Shaping a minibinder for the B1 protein-like target from Battus philenor

The site on this target, a B1 protein-like sequence from Battus philenor, is chemically mixed. Its helices and loops place nonpolar side chains among polar and charged ones, so a binder has to cover greasy surface without stranding groups that need water or a hydrogen-bond partner. All structures and binding effects described here come from computation, not from measurement at the bench.

Target sequence: MLYFVVLLSMIAVAYGGTDGRPVVHLPKAVFEVINQAKVDCLKEKGLSDEIGEKFLKLDFTPDAGMKTFSYCLARKTNYCDDDGHFSDSFITLFGDHKSKDEIQKVVDKCNKIKKDTTTNTFFDVMVCFFKDTPVLVLP

The starting design is a helical minibinder of 74 residues: MEELKKLIEEAKEVIEEYKKTGDEDTKLKMMKYLQWLSEDLEEELENNEETEELKRLEEEVEELIEEMKELLSQ

The predicted pose of the binder on its target:
């Protein structure tokens, strides 16, 4: 009983973050590019800071503001193409992570999604990825 | 150290290619090199004593990163 509780606590600490999945470290320069794009997108699209805060918590409500923000951010960082699908640059975020092959498979699966607009396409692609990915990328 | 020097030269080539073409594929390459340079520099600084050569490389990488950040924001 005691050893089982200790093991669960150590597992939780190792996966610390939003939902227990491991988190990939971002280099400072990459984080700065992403953060500047976030600020620029909120300003350009006339969106409240609340949307950026929800995005960072992976709280992807399917409203027009979140969809507009998510696509703007992904385009400014070049993590998606102009069809609303993840680019090869997005895979690079995960570096040589041990789960890279599984991450690639999730990206390939989610990139098969196509909707009526590019913005709707990317929103669904993004939600698909963050649902199924074995690892998270957080600032 | 030799990997970082190689990445620096490759990043310079990608920057020049983007300045000439404005090509979307080259912009994607720049984002990859921004990350790879950042990762390699962090590793070198963590694992090695600060030398004059490492200081020079750090300054050169930081200049390339700032240039790439400016180009990516266009």
């Amino acid at each position: 009983m005691l050893y089982f509780v200790v093991l669960l606590s150590m597992i939780a600490v190792a996966y610390g973050g939003t939902d227990g999945r491991p988190v990939v470290h971002l280099p400072k320069a990459v984080f700065e590019v992403i953060n500047q794009a976030k600020v620029d997108c909120l300003k350009e699209k006339g969106l409240s800071d609340e949307i950026g805060e929800k995005f960072l918590k992976l709280d992807f409500t399917p409203d027009a503001g979140m969809k507009t923000f998510s696509y703007c951010l992904a385009r400014k960082t070049n993590y998606c193409d102009d069809d609303g699908h993840f680019s090869d640059s997005f895979i690079t975020l995960f570096g040589d992570h041990k789960s890279k092959d599984e991450i690639q498979k999730v990206v390939d699966k989610c990139n098969k999604i196509k909707k009526d607009t590019t913005t709707n396409t990317f929103f669904d692609v993004m939600v698909c990825f963050f649902k199924d990915t074995p690892v998270l990328v957080l600032p | 150290m030799e990997e970082l020097k190689k990445l620096i030269e490759e990043a310079k080539e990608v920057i020049e290619e983007y300045k000439k073409t404005g090509d979307e594929d080259t912009k994607l390459k720049m984002m990859k090199y921004l990350q790879w340079l950042s990762e390699d520099l962090e590793e070198e600084l963590e694992n090695n004593e600060e030398t004059e050569e490492l200081k020079r490389l750090e300054e050169e990488v930081e200049e390339l990163i700032e240039e790439m950040k400016e180009l990516l924001s266009q």

The starting design has no reliably predicted position on the target. Each mutant is made from the best design so far and compared with it, and every change is in the binder's second helix.

With glutamate 42 changed to valine, the binder is predicted to bind worse. The change trades a negative charge for a small branched hydrocarbon, but neither version docks convincingly, so no contact explains the loss.

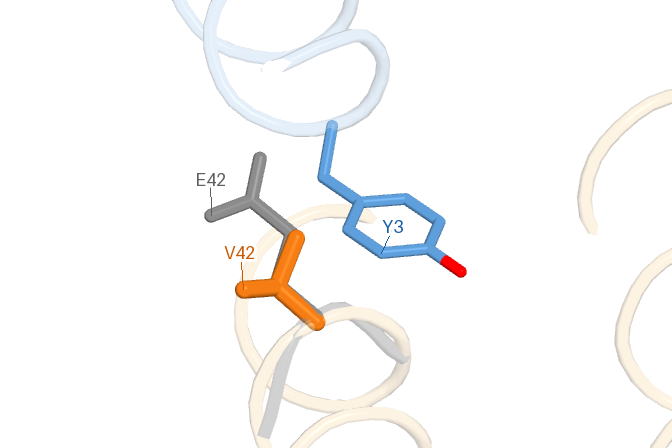
Glutamate 42 to valine near target Tyr3, with the old binder laid onto the new pose, the old side chain gray, the new one orange and target residues blue. Throughout, dashed lines are the polar contacts of just the one model drawn; the text follows the consensus of the predictions, so the two can differ.

If lysine 32 becomes arginine, the complex is expected to form less readily. The positive charge remains, spread over a broader group, and the binder's placement is still uncertain.

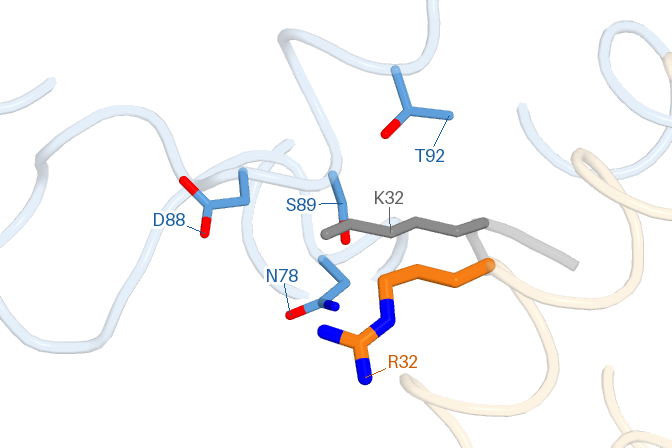
Lysine 32 to arginine, with target Asn78, Asp88, Ser89 and Thr92.

Leucine 34 to alanine is predicted to be unfavorable for binding. It removes most of a nonpolar side chain, though there is no dependable interface in which to trace the effect.

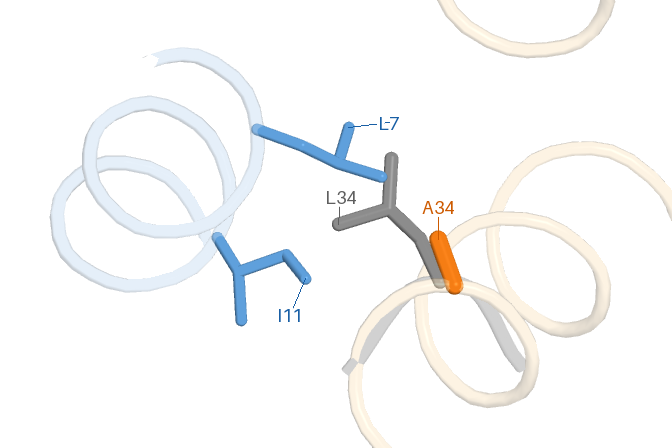
Leucine 34 to alanine near target Leu7 and Ile11, with the old binder laid onto the new pose.

The mutant combining lysine 27 to leucine with lysine 32 to histidine binds worse in the prediction. Both changes remove positive charge, and without a settled pose neither can be singled out.

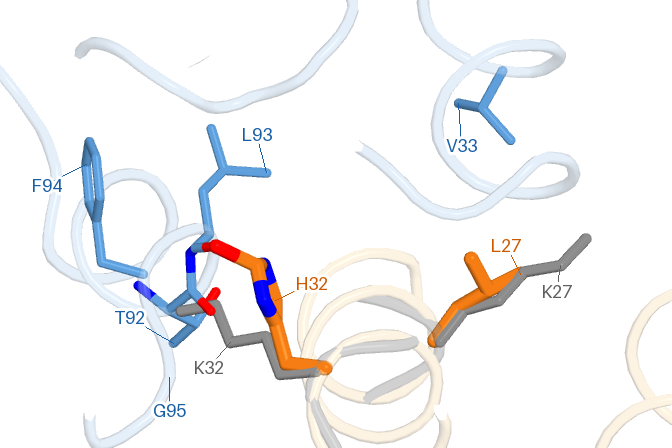
Lysine 27 to leucine and lysine 32 to histidine near target Val33, Thr92 and Phe94, with the old binder laid onto the new pose.

With leucine 28 changed to valine and leucine 34 to phenylalanine, the complex is expected to form less readily. Both positions stay nonpolar, one smaller and one larger, and the docking remains unresolved.

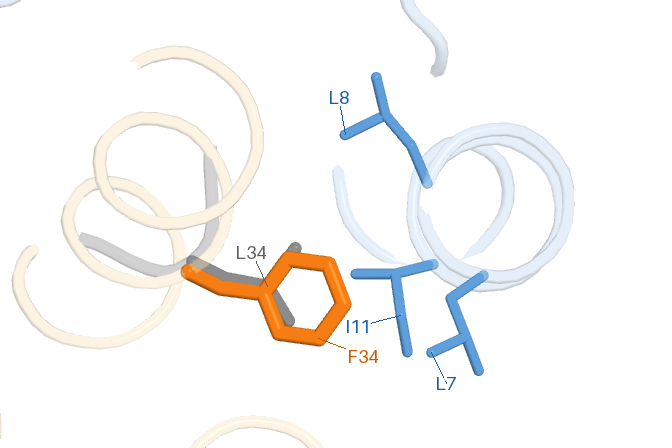
Leucine 34 to phenylalanine near target Leu7, Leu8 and Ile11, with the old binder laid onto the new pose.

Leucine 34 to tryptophan is computed to be unfavorable. Again there are no trustworthy contacts to read, and neither shrinking nor enlarging this side chain has helped.

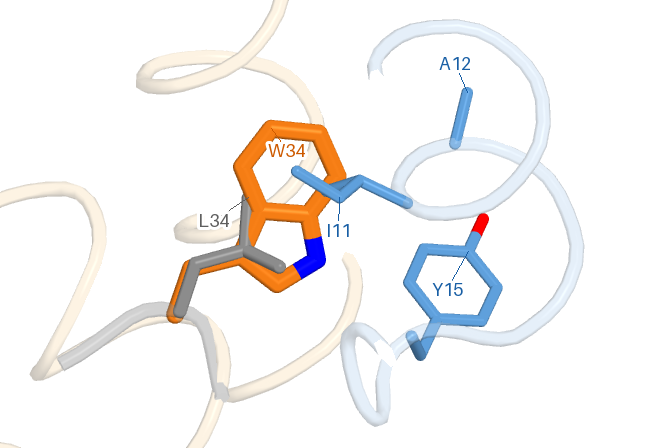
Leucine 34 to tryptophan near target Ile11, Ala12 and Tyr15, with the old binder laid onto the new pose.

For lysine 32 to tyrosine together with glutamine 35 to glutamate, predicted binding is weaker. The pair makes the helix more negative, but no clear pose links that to the result. The starting design remains the best so far.

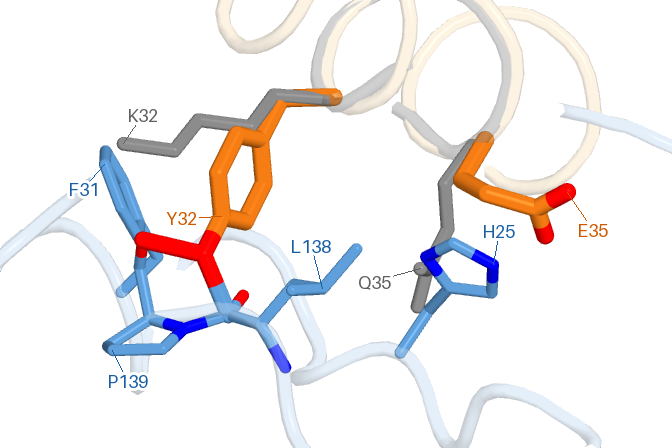
Lysine 32 to tyrosine and glutamine 35 to glutamate near target His25, Phe31 and Leu138, with the old binder laid onto the new pose.

If leucine 28 becomes serine, the complex is predicted to form more readily. The binder now takes a definite position, with its Ser28 just brushing target Asn78 and Ser89. So light a contact suggests that the gain comes from removing a bulky hydrocarbon from a polar patch. This mutant becomes the best design so far.

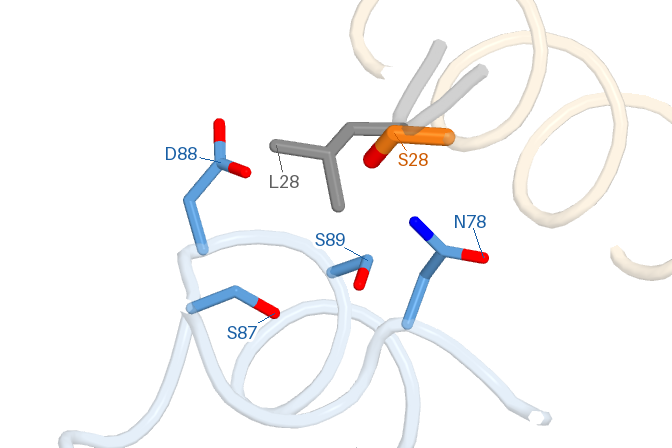
Leucine 28 to serine, with target Asn78, Ser87, Asp88 and Ser89.

Glutamate 42 to lysine is predicted to be strongly unfavorable. The glutamate lies lightly against target His25, Pro27 and Lys28, and with lysine the defined pose disappears. A positive charge near the target's Lys28 may be repelled. Glutamate stays.

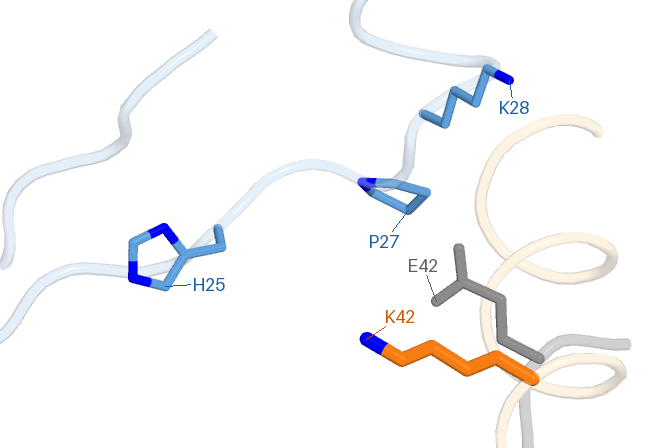
Glutamate 42 to lysine, with target His25, Pro27 and Lys28.

The glutamate 39 to tyrosine mutant is predicted to bind far better. The glutamate rests against target Pro27. Tyrosine keeps that contact, reaches target Phe94 and Gly95, and hydrogen bonds to the backbone of target Leu93. Its ring and hydroxyl plausibly suit a nonpolar patch edged by exposed backbone.

The rest of the interface adjusts too. Binder Gln35 gains packing and a hydrogen bond with target Tyr79, and binder Met31 meets target Ser89. Binder Glu24, Lys32 and Leu34 respectively lose a hydrogen bond to target Asn78, a salt bridge to target Asp88 and packing against target Ala29. Tyr39 is carried forward alongside Ser28.

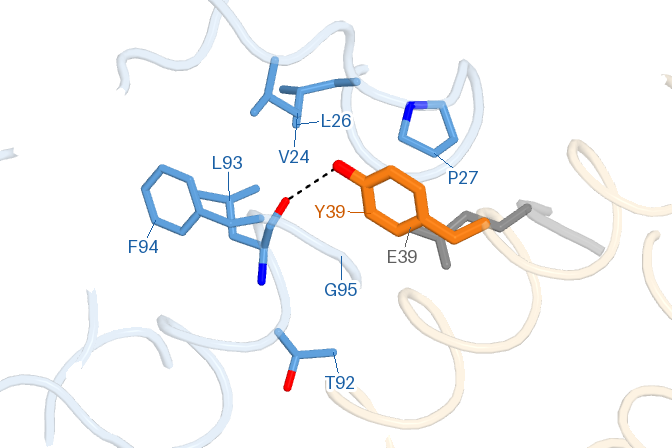
Glutamate 39 to tyrosine, with target Pro27, Leu93, Phe94 and Gly95.

If serine 38 becomes leucine, the complex is expected to form much less readily. The serine sits against target Pro27, and the mutant has no reliable pose. There is probably too little room here for leucine, so serine stays.

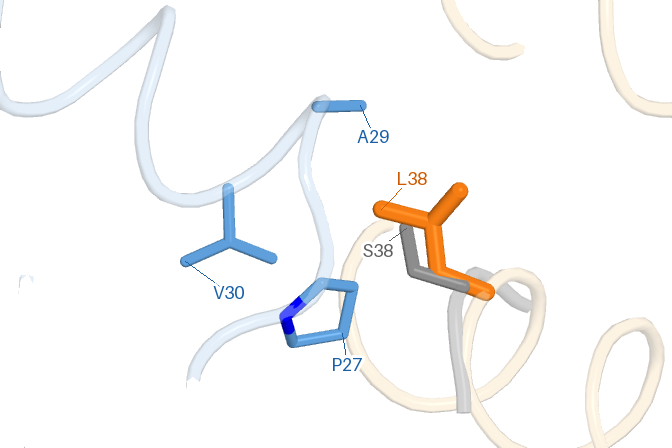
Serine 38 to leucine, with target Pro27, Ala29 and Val30.

Serine 28 to glycine is predicted to be about neutral for binding. Serine grazes target Asn78, Ser87 and Ser89, and glycine still grazes Asn78 and Ser89. Elsewhere, binder Tyr39 picks up target Val24, while binder Glu24 loses a salt bridge with target Arg75. The serine hydroxyl seems to add little, which fits the idea that its benefit lies in replacing leucine. The best design so far keeps Ser28.

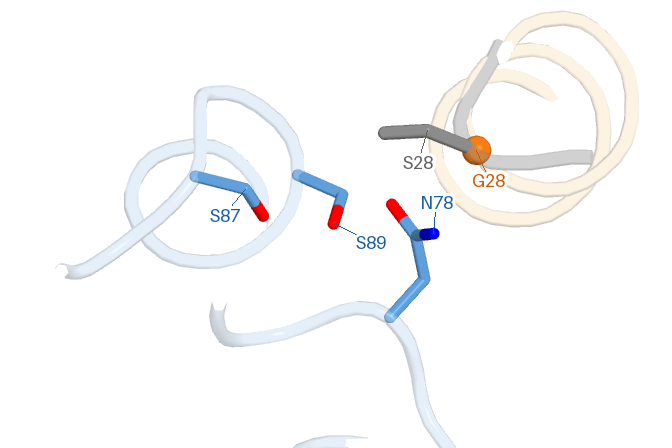
Serine 28 to glycine, with target Asn78, Ser87 and Ser89.

For glutamine 35 to leucine, predicted binding is far worse. The glutamine nestles among target Val30, Tyr79 and Thr92 and hydrogen bonds to Tyr79 and the backbone of target Ser89. Leucine is similar in size but cannot make those bonds, which may be why the pose is lost. The change is dropped.

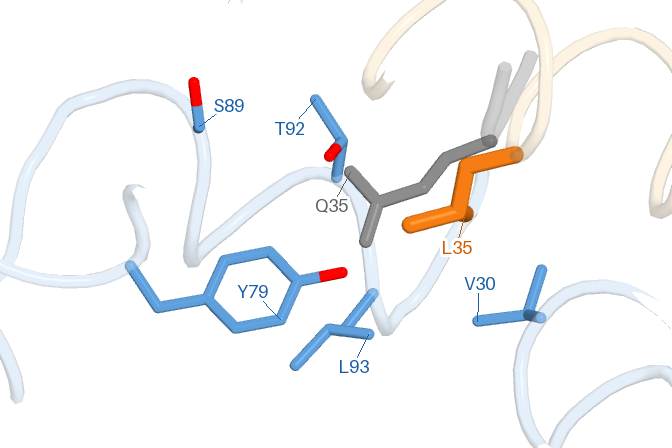
Glutamine 35 to leucine, with target Val30, Tyr79, Ser89 and Thr92.

With lysine 27 changed to asparagine and tyrosine 39 to methionine, the complex is expected to form much less readily. Asparagine only skims target Asn78, where lysine packs. Methionine touches target Pro27 and Leu93 but gives up Phe94, Gly95 and the backbone hydrogen bond. Binder Ser28 gains hydrogen bonds to target Ser89, but binder Gln35 leaves target Thr92 and binder Glu24 nears the like charge of target Asp82. Either change could be responsible, and neither is kept.

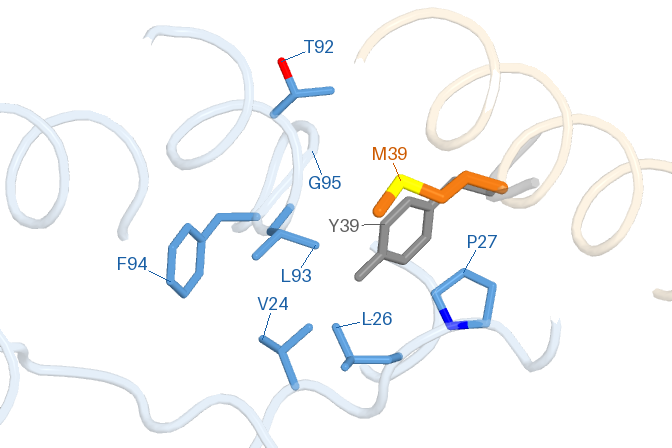
Tyrosine 39 to methionine, with target Pro27, Leu93, Phe94 and Gly95.

Tyrosine 39 to lysine is computed to be unfavorable. Lysine makes only glancing contact with target Pro27 and loses the tyrosine's other partners, while binder Gln35 again leaves target Thr92. Binder Leu34 gains packing on target Ala29 and binder Glu42 a hydrogen bond to target His25, apparently too little to compensate. A flexible charged chain seems a poor substitute for the ring, so tyrosine stays.

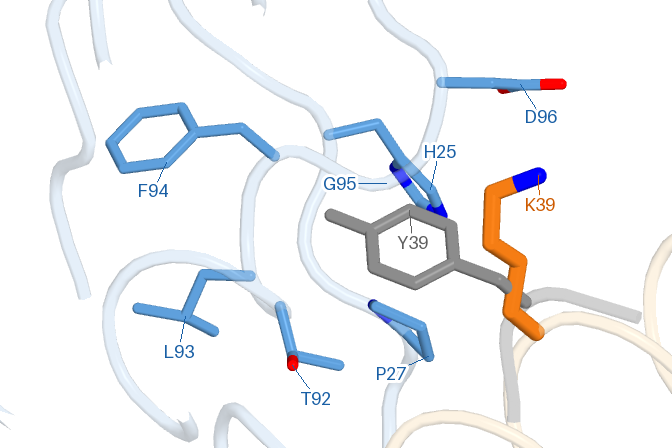
Tyrosine 39 to lysine, with target Pro27, Leu93, Phe94 and Gly95.

The mutant pairing glutamine 35 to glutamate with glutamate 42 to valine is predicted to bind far worse. Binder Glu35 keeps the same packing and hydrogen bonds to target Tyr79 and Thr92, but loses the bond to the backbone of target Ser89, perhaps because a carboxylate cannot donate one as an amide does. Binder Val42 has no lasting contact where glutamate lay against target Pro27, although binder Tyr39 gains target Val24. The two effects cannot be separated, and both changes are dropped.

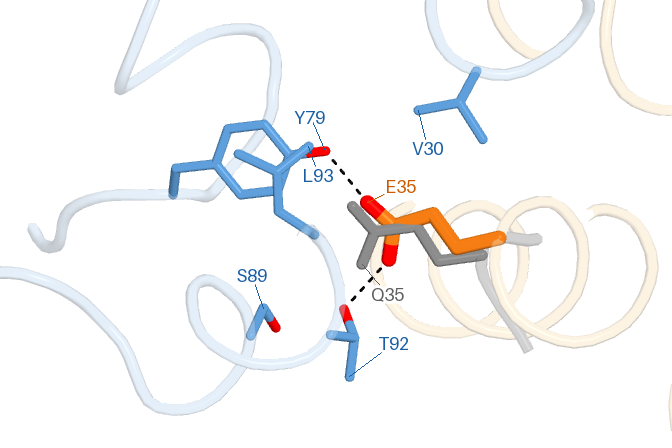
Glutamine 35 to glutamate, with target Val30, Tyr79, Ser89 and Thr92.

If glutamate 24 becomes phenylalanine and serine 28 becomes asparagine, the complex is predicted to form more readily. Position 24 gives up its salt bridge with target Arg75. The phenylalanine instead lies across target Asn78, Cys80, Asp81 and Ser87, and its backbone hydrogen bonds to Asn78. Where serine made only faint contact, asparagine hydrogen bonds to target Ser87, Asp88 and Ser89, including the Ser89 backbone. Binder Lys32 also gains packing against target Thr92.

Asparagine is about as large as leucine, so the earlier difficulty at position 28 may have more to do with a nonpolar side chain among polar groups than with size. The credit belongs to the pair, since neither change is tested alone, and both are carried forward.

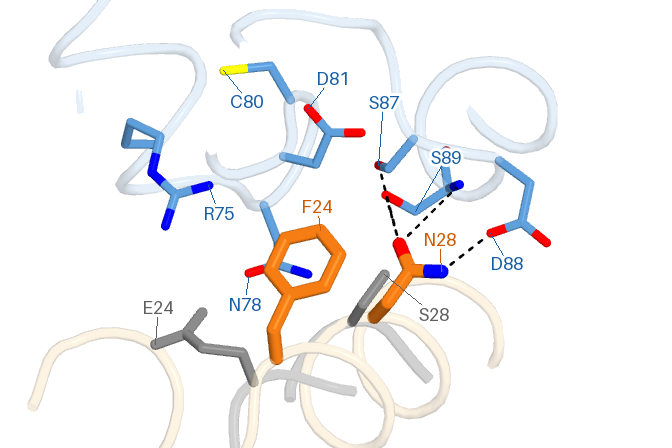
Glutamate 24 to phenylalanine and serine 28 to asparagine, with target Arg75, Asn78, Cys80, Ser87, Asp88 and Ser89.

Leucine 34 to alanine, made in this new background, is predicted to be unfavorable. Leucine packs against target Val30 and Val33, whereas alanine hardly reaches Val30, so lost nonpolar contact is a likely cause. Binder Met31 shifts from target Ser89 to Thr77, and binder Lys69 loses its salt bridge with target Glu32, although binder Ser73 gains a hydrogen bond to target Asp40. Leucine stays.

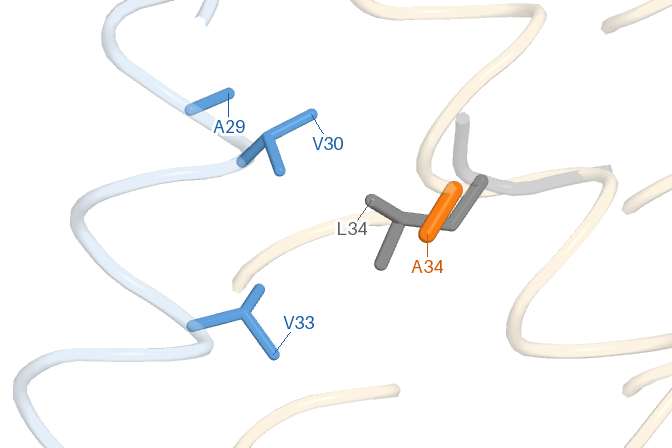
Leucine 34 to alanine, with target Ala29, Val30 and Val33.

The best design overall carries glutamate 24 to phenylalanine, leucine 28 to asparagine and glutamate 39 to tyrosine. It is predicted to bind far better than the start, through a confidently modelled interface.

Final sequence: MEELKKLIEEAKEVIEEYKKTGDFDTKNKMMKYLQWLSYDLEEELENNEETEELKRLEEEVEELIEEMKELLSQ

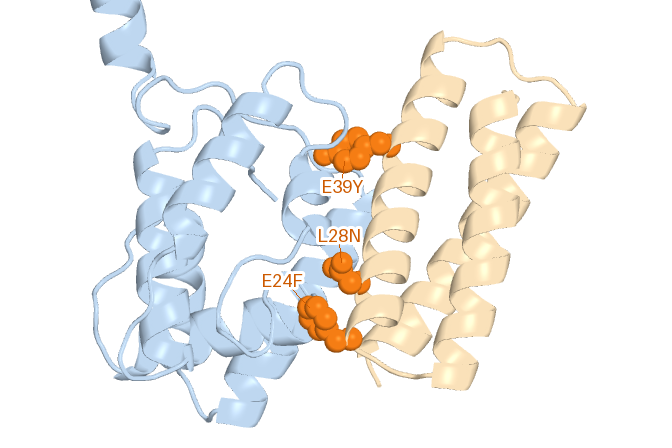
The whole final complex, with the target pale blue, the binder pale orange and the side chains that differ from the start as orange spheres.

The predictions favor a binder whose second helix matches each part of this site in turn. At one end, they favor Phe24 lying across the target's loop around Asn78 and Cys80, together with Asn28 hydrogen bonding to target Ser87, Asp88 and Ser89. In the middle, they favor the nonpolar Leu34 against the target's valines and the neutral amide of Gln35 between target Tyr79 and Ser89. Beside target Pro27, they favor a small Ser38, an acidic Glu42 and the ring and hydroxyl of Tyr39, which reaches target Leu93, Phe94 and Gly95.

In the final model, binder Lys27, Met31 and Trp36 add packing, while Lys32 and the third helix's Lys69 form salt bridges with target Asp88 and Glu32, respectively. Their individual contributions are not established. The predictions argue against leucine at binder positions 28, 35 and 38, lysine at 39 or 42, and trimming Leu34 to alanine.